The target is a DUF6124 family protein from Pseudomonas.

Target sequence: MTKKITPDPPPRDPLDALATTAFNLTSASASKPALFAIQPGVTAKVALAHVSDLLRTAELNADEISPHLEDVDRDLFRGVLQSLELSRAIVDSLLAATKLTAAA

Starting binder: GRRRRRRLIRRWIEAAKRALNRARDDSGDPFDDVLAEVARIMFDVADNMERIIPRLADKDDDRVAEMIYNIMPVIMKVMFIIFAIMR

Modelled complex:
Amino acid sequence: MTKKITPDPPPRDPLDALATTAFNLTSASASKPALFAIQPGVTAKVALAHVSDLLRTAELNADEISPHLEDVDRDLFRGVLQSLELSRAIVDSLLAATKLTAAA
Amino acid sequence: GRRRRRRLIRRWIEAAKRALNRARDDSGDPFDDVLAEVARIMFDVADNMERIIPRLADKDDDRVAEMIYNIMPVIMKVMFIIFAIMR
Repeated sequence: MTKKITPDPPPRDPLDALATTAFNLTSASASKPALFAIQPGVTAKVALAHVSDLLRTAELNADEISPHLEDVDRDLFRGVLQSLELSRAIVDSLLAATKLTAAA
Repeated sequence: GRRRRRRLIRRWIEAAKRALNRARDDSGDPFDDVLAEVARIMFDVADNMERIIPRLADKDDDRVAEMIYNIMPVIMKVMFIIFAIMR
């Protein structure tokens, strides 16, 4: 495939390849938010809304894992759950502060 | 296998930490500071999950280890999006 207009696909190192493969990078959005030649602020709000959804998904998945852990592993994972909740709260606070949650 | 995936994930975490530190130093913007905090928390999440995985392998709990591996991509997406915003 010829070089794209957008920045190159990043996948050179195993690390980059793993990250790209693992999360499907912009799987739905067809690349970047060509959404409009767009104000950067608007793009960040859309991106943060996606982050909030991803964090909620991670919390749900983590809740499924916790019952299977014991002792030290459960304590470590409890910290993971708390961190996911905190991160989502922070992101949601940013979205609320703009008063422009797209989904209104 | 598993040992290779652990090594790749660890390297990714370290690279993300370096990128985060550069972004904070260059920004000074309160918005980017908050995003950097979220990214730092995501590092800690990924690091803690990576510490648990080998212990599960020692206990023959491959199912739970795989469940944790399935969360890692979500964490990485979050960090990638945050870095894309901060750039």

All structures and effects on binding described here are computed predictions, not measurements.

Problem: In the first trial, what does W12D/K77E do to the starting binder?

Solution: W12D/K77E leaves predicted binding about the same, so the starting design remains the parent, the best so far. Binder position 12 makes no lasting contact as either residue. On helix 3, E77 lies against target L54 as the lysine did, suggesting that this contact depends on the side chain's carbon stem more than its charge.

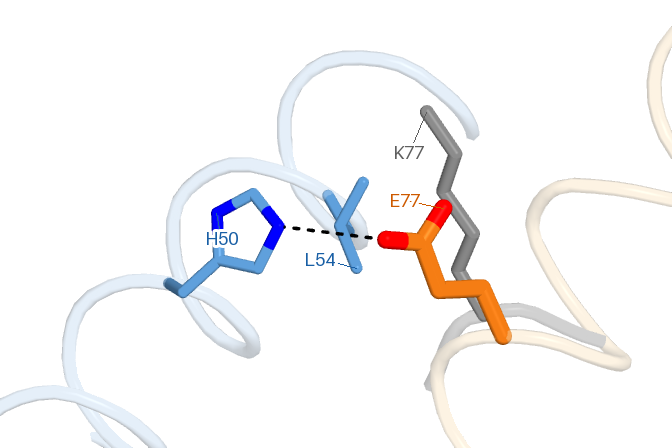
K77E near target H50 and L54, with the old binder overlaid on the new pose (old side chain gray, new orange, target blue). Throughout, dashed lines are the polar contacts of just the one model drawn; the description keeps to bonds found in a majority of the models.

Problem: How does W12Y/V38H fare?

Solution: With W12Y/V38H the modelled interface deteriorates sharply. On binder helix 2, V38 sat against target I90 and V91. Histidine keeps those neighbors and hydrogen-bonds to target S87, while binder Y12 reaches target L25 and L35. A bulky polar ring may suit valine's greasy site poorly despite the added contacts, though the swaps are not separated.

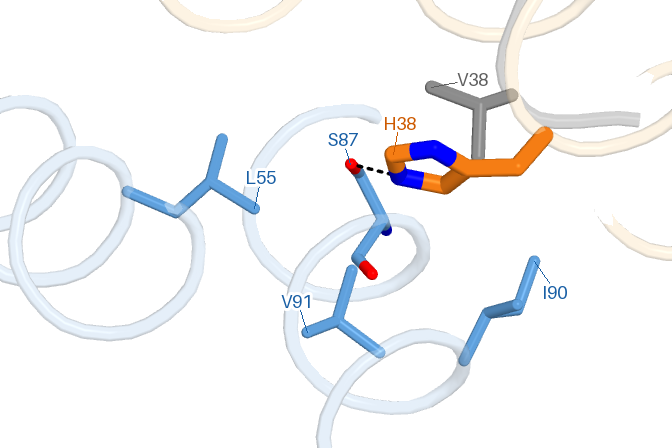
V38H with target L55, S87, I90 and V91.

Problem: What follows from L35E/R55E/I71L?

Solution: L35E/R55E/I71L is predicted to weaken binding greatly, and the binder cannot be placed reliably. In the parent, L35 grazes target L48 and L94, R55 forms a salt bridge with target D73, and I71 rests against target N61, A62 and I65. Glutamates facing leucines and an aspartate are plausible causes, but the new contacts are unknown.

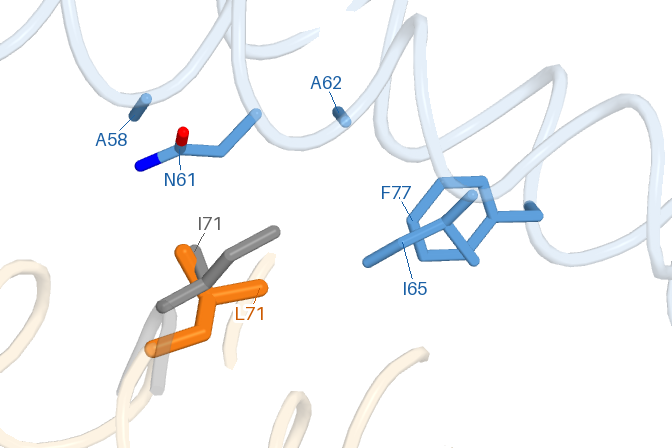
I71L overlaid on the parent's pose, with target A58, N61, A62, I65 and F77.

Problem: What is the effect of W12D/V45E/M76V?

Solution: W12D/V45E/M76V underperforms in silico. On binder helix 2, V45 touched target L84; glutamate spreads over target V80, S83 and L84 and hydrogen-bonds to the L84 backbone. Binder D12 meets target L35, and position 76 stays out of contact. Partly burying the charge of E45 may cost more than a hydrogen bond repays.

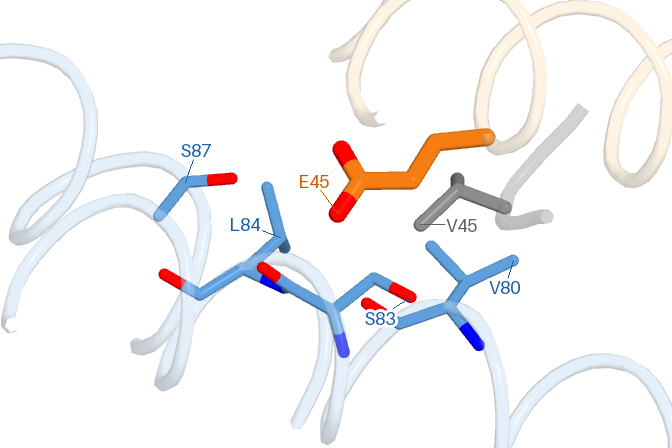
V45E with target V80, S83, L84 and S87.

Problem: How does the binder respond to L35P/I68T/F80H?

Solution: L35P/I68T/F80H gives a much poorer predicted binder. Its position 35 loses a light touch on target L48 and L94, and position 68 lets go of target I65. Binder F80 lay against target F23 and L25, whereas histidine only brushes target L15 and A19. Lost hydrophobic contact and a proline straining helix 2 could both contribute.

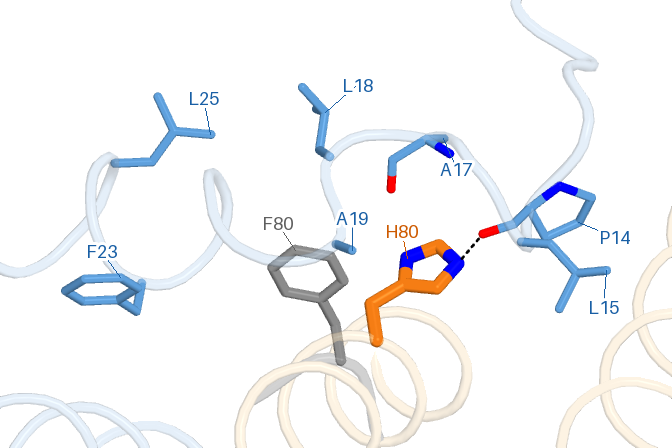
F80H with target P14, L15, A17, L18, A19, F23 and L25.

Problem: What happens with P54H/K77E?

Solution: P54H/K77E is predicted to strengthen binding and becomes the parent. Binder position 54 has no stable target contact before or after, while E77 keeps target L54 and adds F36. The binder resettles, bringing its W12 against target L18 and A22. Since K77E brought no gain alongside W12D, removing proline from helix 2 may be what helps, but neither swap is tested alone.

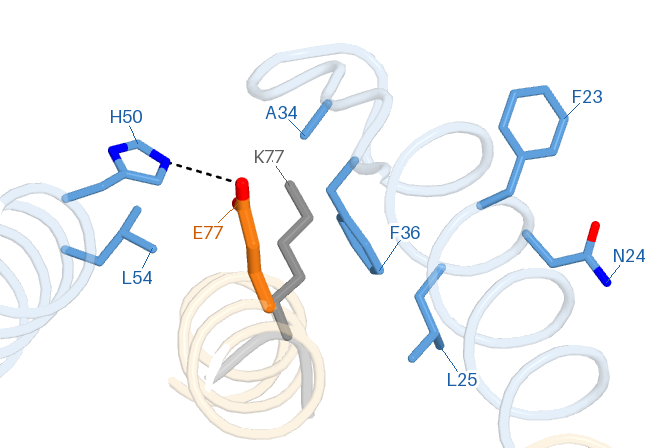
K77E with target F23, N24, L25, A34, F36, H50 and L54.

Problem: Where does P73E/V78I lead?

Solution: P73E/V78I is predicted to diminish binding. On binder helix 3, V78 nestled among target V51, L54 and L55; isoleucine keeps the leucines but loses V51. Position 73, previously out of contact, just reaches target S29. The valine site may have little spare room, or replacing the proline may alter the helix.

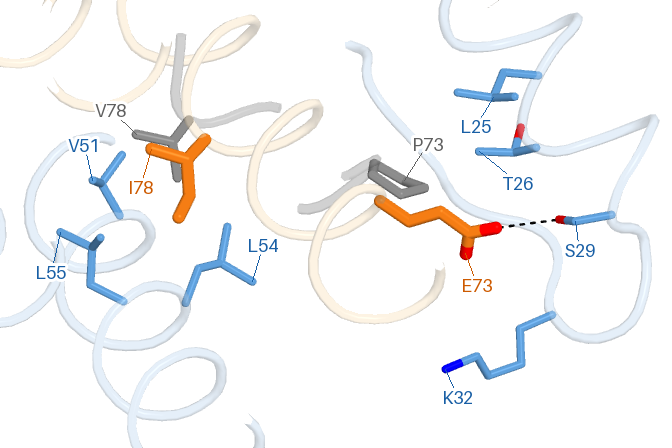
V78I and P73E with target L25, T26, S29, K32, V51, L54 and L55.

Problem: How does I71Y/I81M compare with the parent?

Solution: The modelled interface deteriorates with I71Y/I81M. Binder I71 fitted among target A58, N61, A62 and I65; tyrosine hydrogen-bonds to the A58 backbone but loses A62. Binder M81 retains target A47, H50 and V51 but gives up I38. Compact, branched side chains may fit these helix 3 sites better.

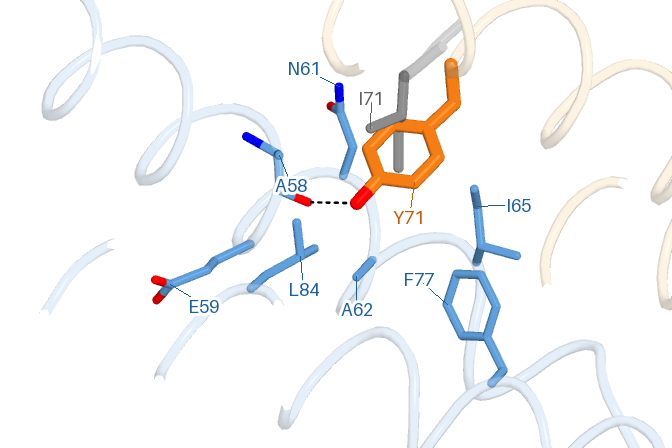
I71Y with target A58, E59, N61, A62, I65, F77 and L84.

Problem: What comes of R55I/K59R?

Solution: R55I/K59R makes a poorer predicted binder. At the end of binder helix 2, R55 and K59 both formed salt bridges with target D73. R59 preserves its bridge, but I55 only skims target D73 and L76 and loses the arginine's contact with V72. The missing charge pair is the likelier cause.

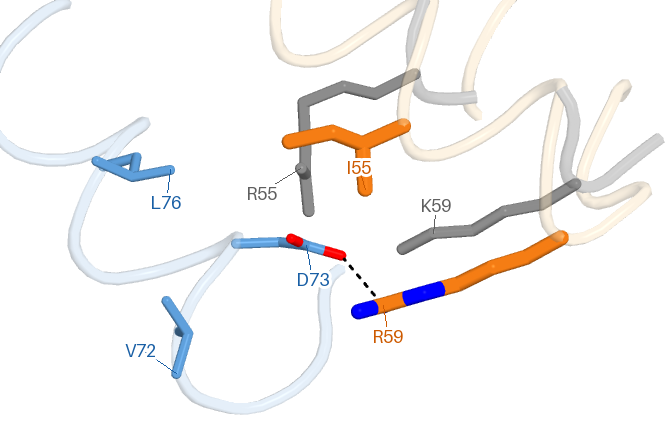
R55I and K59R with target V72, D73 and L76.

Problem: What does L8Y/A15E/F31W do?

Solution: L8Y/A15E/F31W performs about like the parent in silico and is not kept. Early in binder helix 2, W31 holds phenylalanine's contacts with target L48 and L94 and adds T98, so there seems to be room for a larger ring. On helix 1, Y8 meets target D13 instead of grazing T21, and position 15 loses a faint contact with target P14.

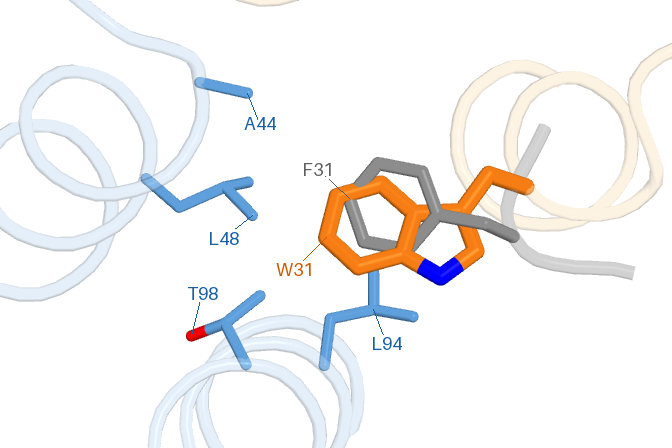
F31W with target A44, L48, L94 and T98.

Problem: How does V38A/R55Y/R87E turn out?

Solution: V38A/R55Y/R87E underperforms badly in silico. Binder A38 still reaches target I90 but no longer V91. Y55 gives up the salt bridge and only brushes target D73, and the binder's terminal residue loses a slight touch on target L15. An underfilled hydrophobic site and a lost charge pair probably add up.

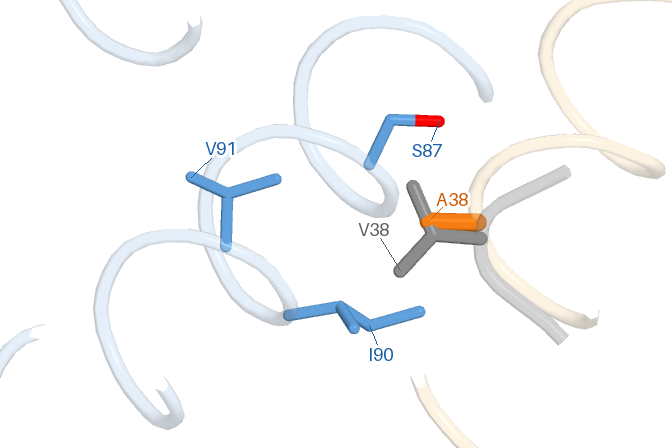
V38A with target S87, I90 and V91.

Problem: What is the result of W12N/I71L?

Solution: Predicted binding holds roughly steady with W12N/I71L, and the parent stays. Binder W12 covered target L18, A19, T21 and A22, and asparagine abandons them, so that patch appears dispensable. Binder L71 keeps target A58 and A62 while losing N61 and I65. This tolerance points to the glutamates as the trouble in L35E/R55E/I71L.

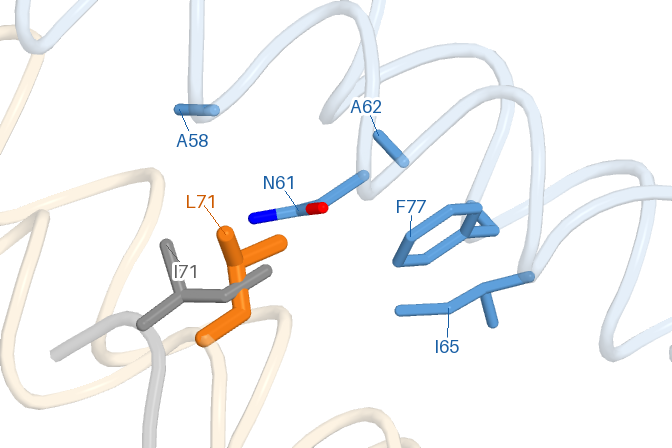
I71L with target A58, N61, A62, I65 and F77.

Problem: What about W12D/D60G/V74I?

Solution: With W12D/D60G/V74I the modelled interface improves, making this the parent. Binder D12 drops tryptophan's contacts, and loop position 60 stays clear of the target. On helix 3, I74 extends valine's contact with target L54 to A58, and binder M79 now meets target L18. Fuller hydrophobic packing or a more flexible glycine loop could explain the gain; no swap earns the credit alone.

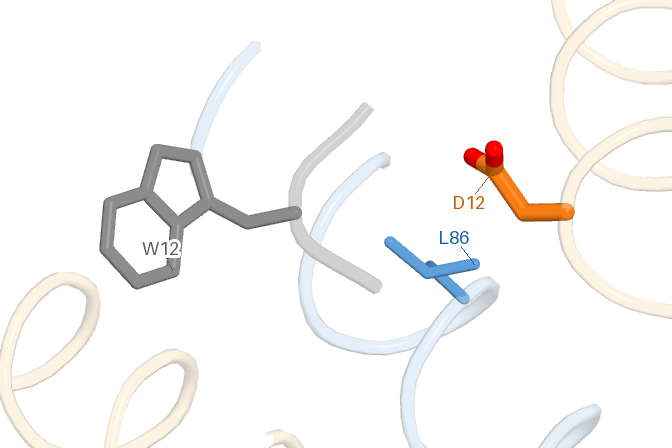
W12D with target L86, the old binder overlaid on the new pose.

Problem: How does L20V/F83Y perform?

Solution: L20V/F83Y leaves the modelled interface about as good and is set aside. Binder position 20 is out of contact either way. Late in helix 3, F83 touched target L15, D16 and A19, while tyrosine keeps only L15. Binder E77 gains a hydrogen bond to target H50, which may offset the loss.

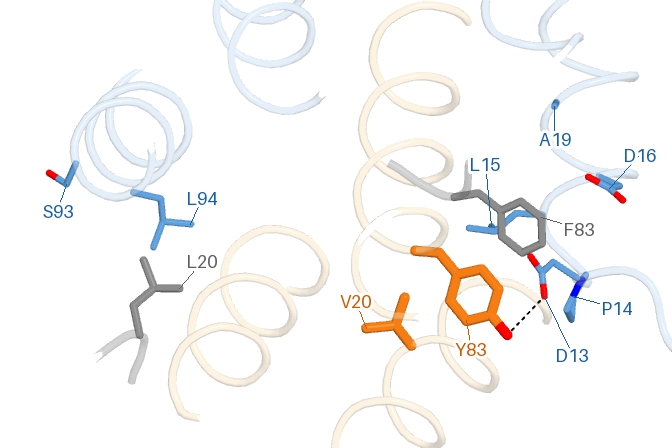
F83Y and L20V with target D13, P14, L15, D16, A19, S93 and L94.

Problem: What follows from A39V/A84S/M86L?

Solution: A39V/A84S/M86L has little predicted effect on binding, so the parent stands. Binder A39 grazed target L15, M86 leaned on that same leucine, and A84 touched target I38. None of the replacements holds a lasting contact, suggesting that these peripheral interactions contribute little.

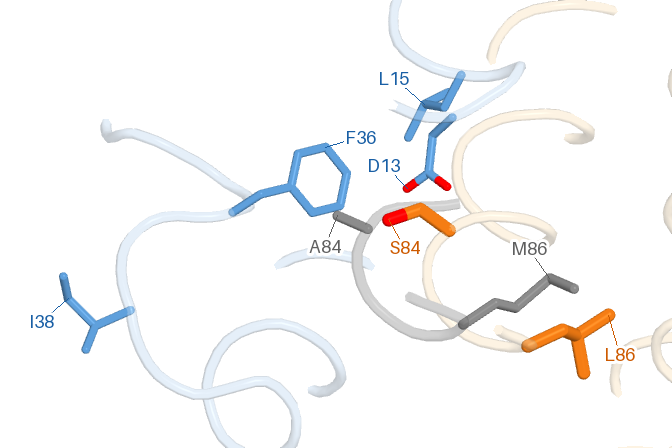
A84S and M86L with target D13, L15, F36 and I38.

Problem: How does F43Y/Y69L/I71L fare?

Solution: F43Y/Y69L/I71L is a comparable predicted binder and is not carried forward. Binder Y43 loses phenylalanine's contact with target L18, and position 69 makes none either way. Binder L71 retains target A58, N61, A62 and I65 and adds F77, again suggesting that either branched hydrophobic residue suits this site.

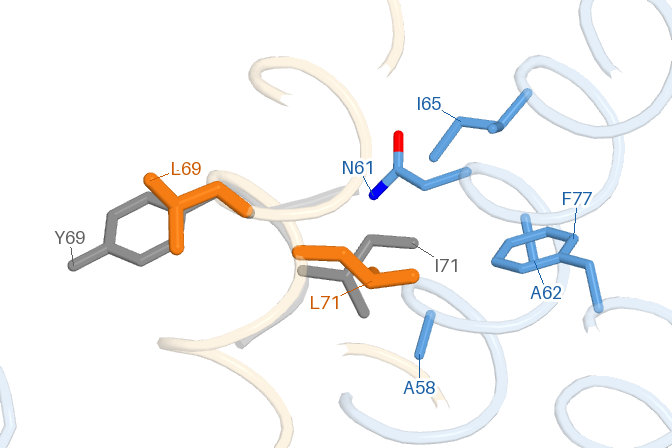
I71L and Y69L with target A58, N61, A62, I65 and F77.

Problem: What does A84S/M86L do without A39V?

Solution: A84S/M86L roughly matches the parent in silico and does not replace it. Binder positions 84 and 86 again release target I38 and L15. The similar outcome with and without A39V implies that this third swap makes little difference.

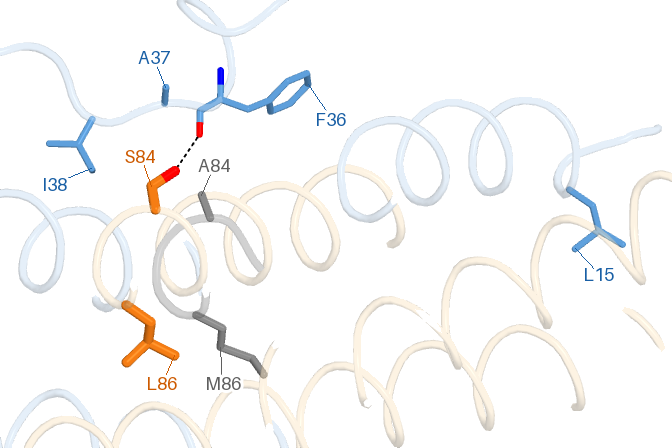
A84S and M86L with target L15, F36, A37 and I38.

Problem: What is the effect of V45E/P73E?

Solution: V45E/P73E is predicted to weaken binding. Binder V45 lightly touched target V80, S83 and L84; glutamate presses against V80 and S83 and hydrogen-bonds to the serine. Position 73 stays out of contact, and binder K59 switches its salt bridge from target D73 to E70. Charge near a hydrophobic surface may again be costly, but P73E also appeared in an earlier losing trial.

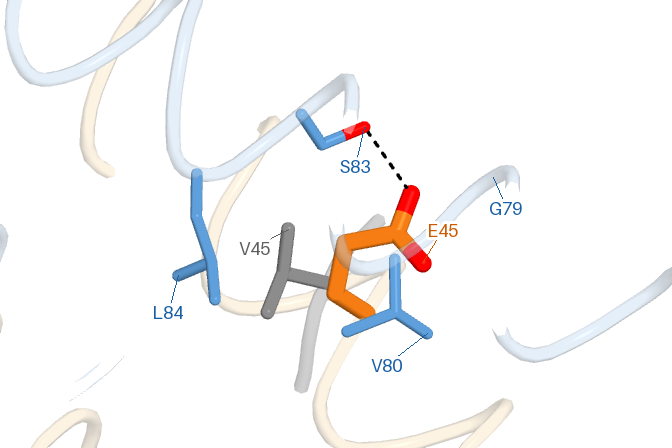
V45E with target G79, V80, S83 and L84.

The best design combines P54H/K77E with W12D/D60G/V74I. It is a far better predicted binder than the start, and its interface is modelled with confidence.

Final binder: GRRRRRRLIRRDIEAAKRALNRARDDSGDPFDDVLAEVARIMFDVADNMERIIHRLADKGDDRVAEMIYNIMPIIMEVMFIIFAIMR

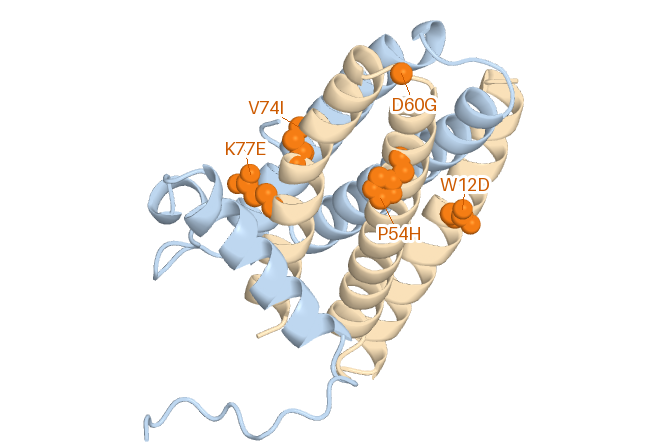
The final complex, with the target pale blue, the binder pale orange and side chains that differ from the start as orange spheres.

Against this target, the predictions favor a broad hydrophobic face built from binder helices 2 and 3. On helix 2, that means an aromatic residue at 31 for target L48 and L94, leucine at 35, valine at 38 for target I90 and V91, and an uncharged residue at 45. Positive charges at 55 and 59 pair with target D73. On helix 3, they favor branched hydrophobic residues: isoleucine at 68 and isoleucine or leucine at 71 near target I65, isoleucine at 74 and valine at 78 around target L54, and isoleucine at 81 against target A47, H50 and V51. Binder positions 12, 83, 84 and 86 appear forgiving.

The changes to avoid, judging from swaps made in combination, are losing R55, shrinking V38, adding proline at 35, and putting polar or charged groups into the hydrophobic face, even where they gain a modelled hydrogen bond.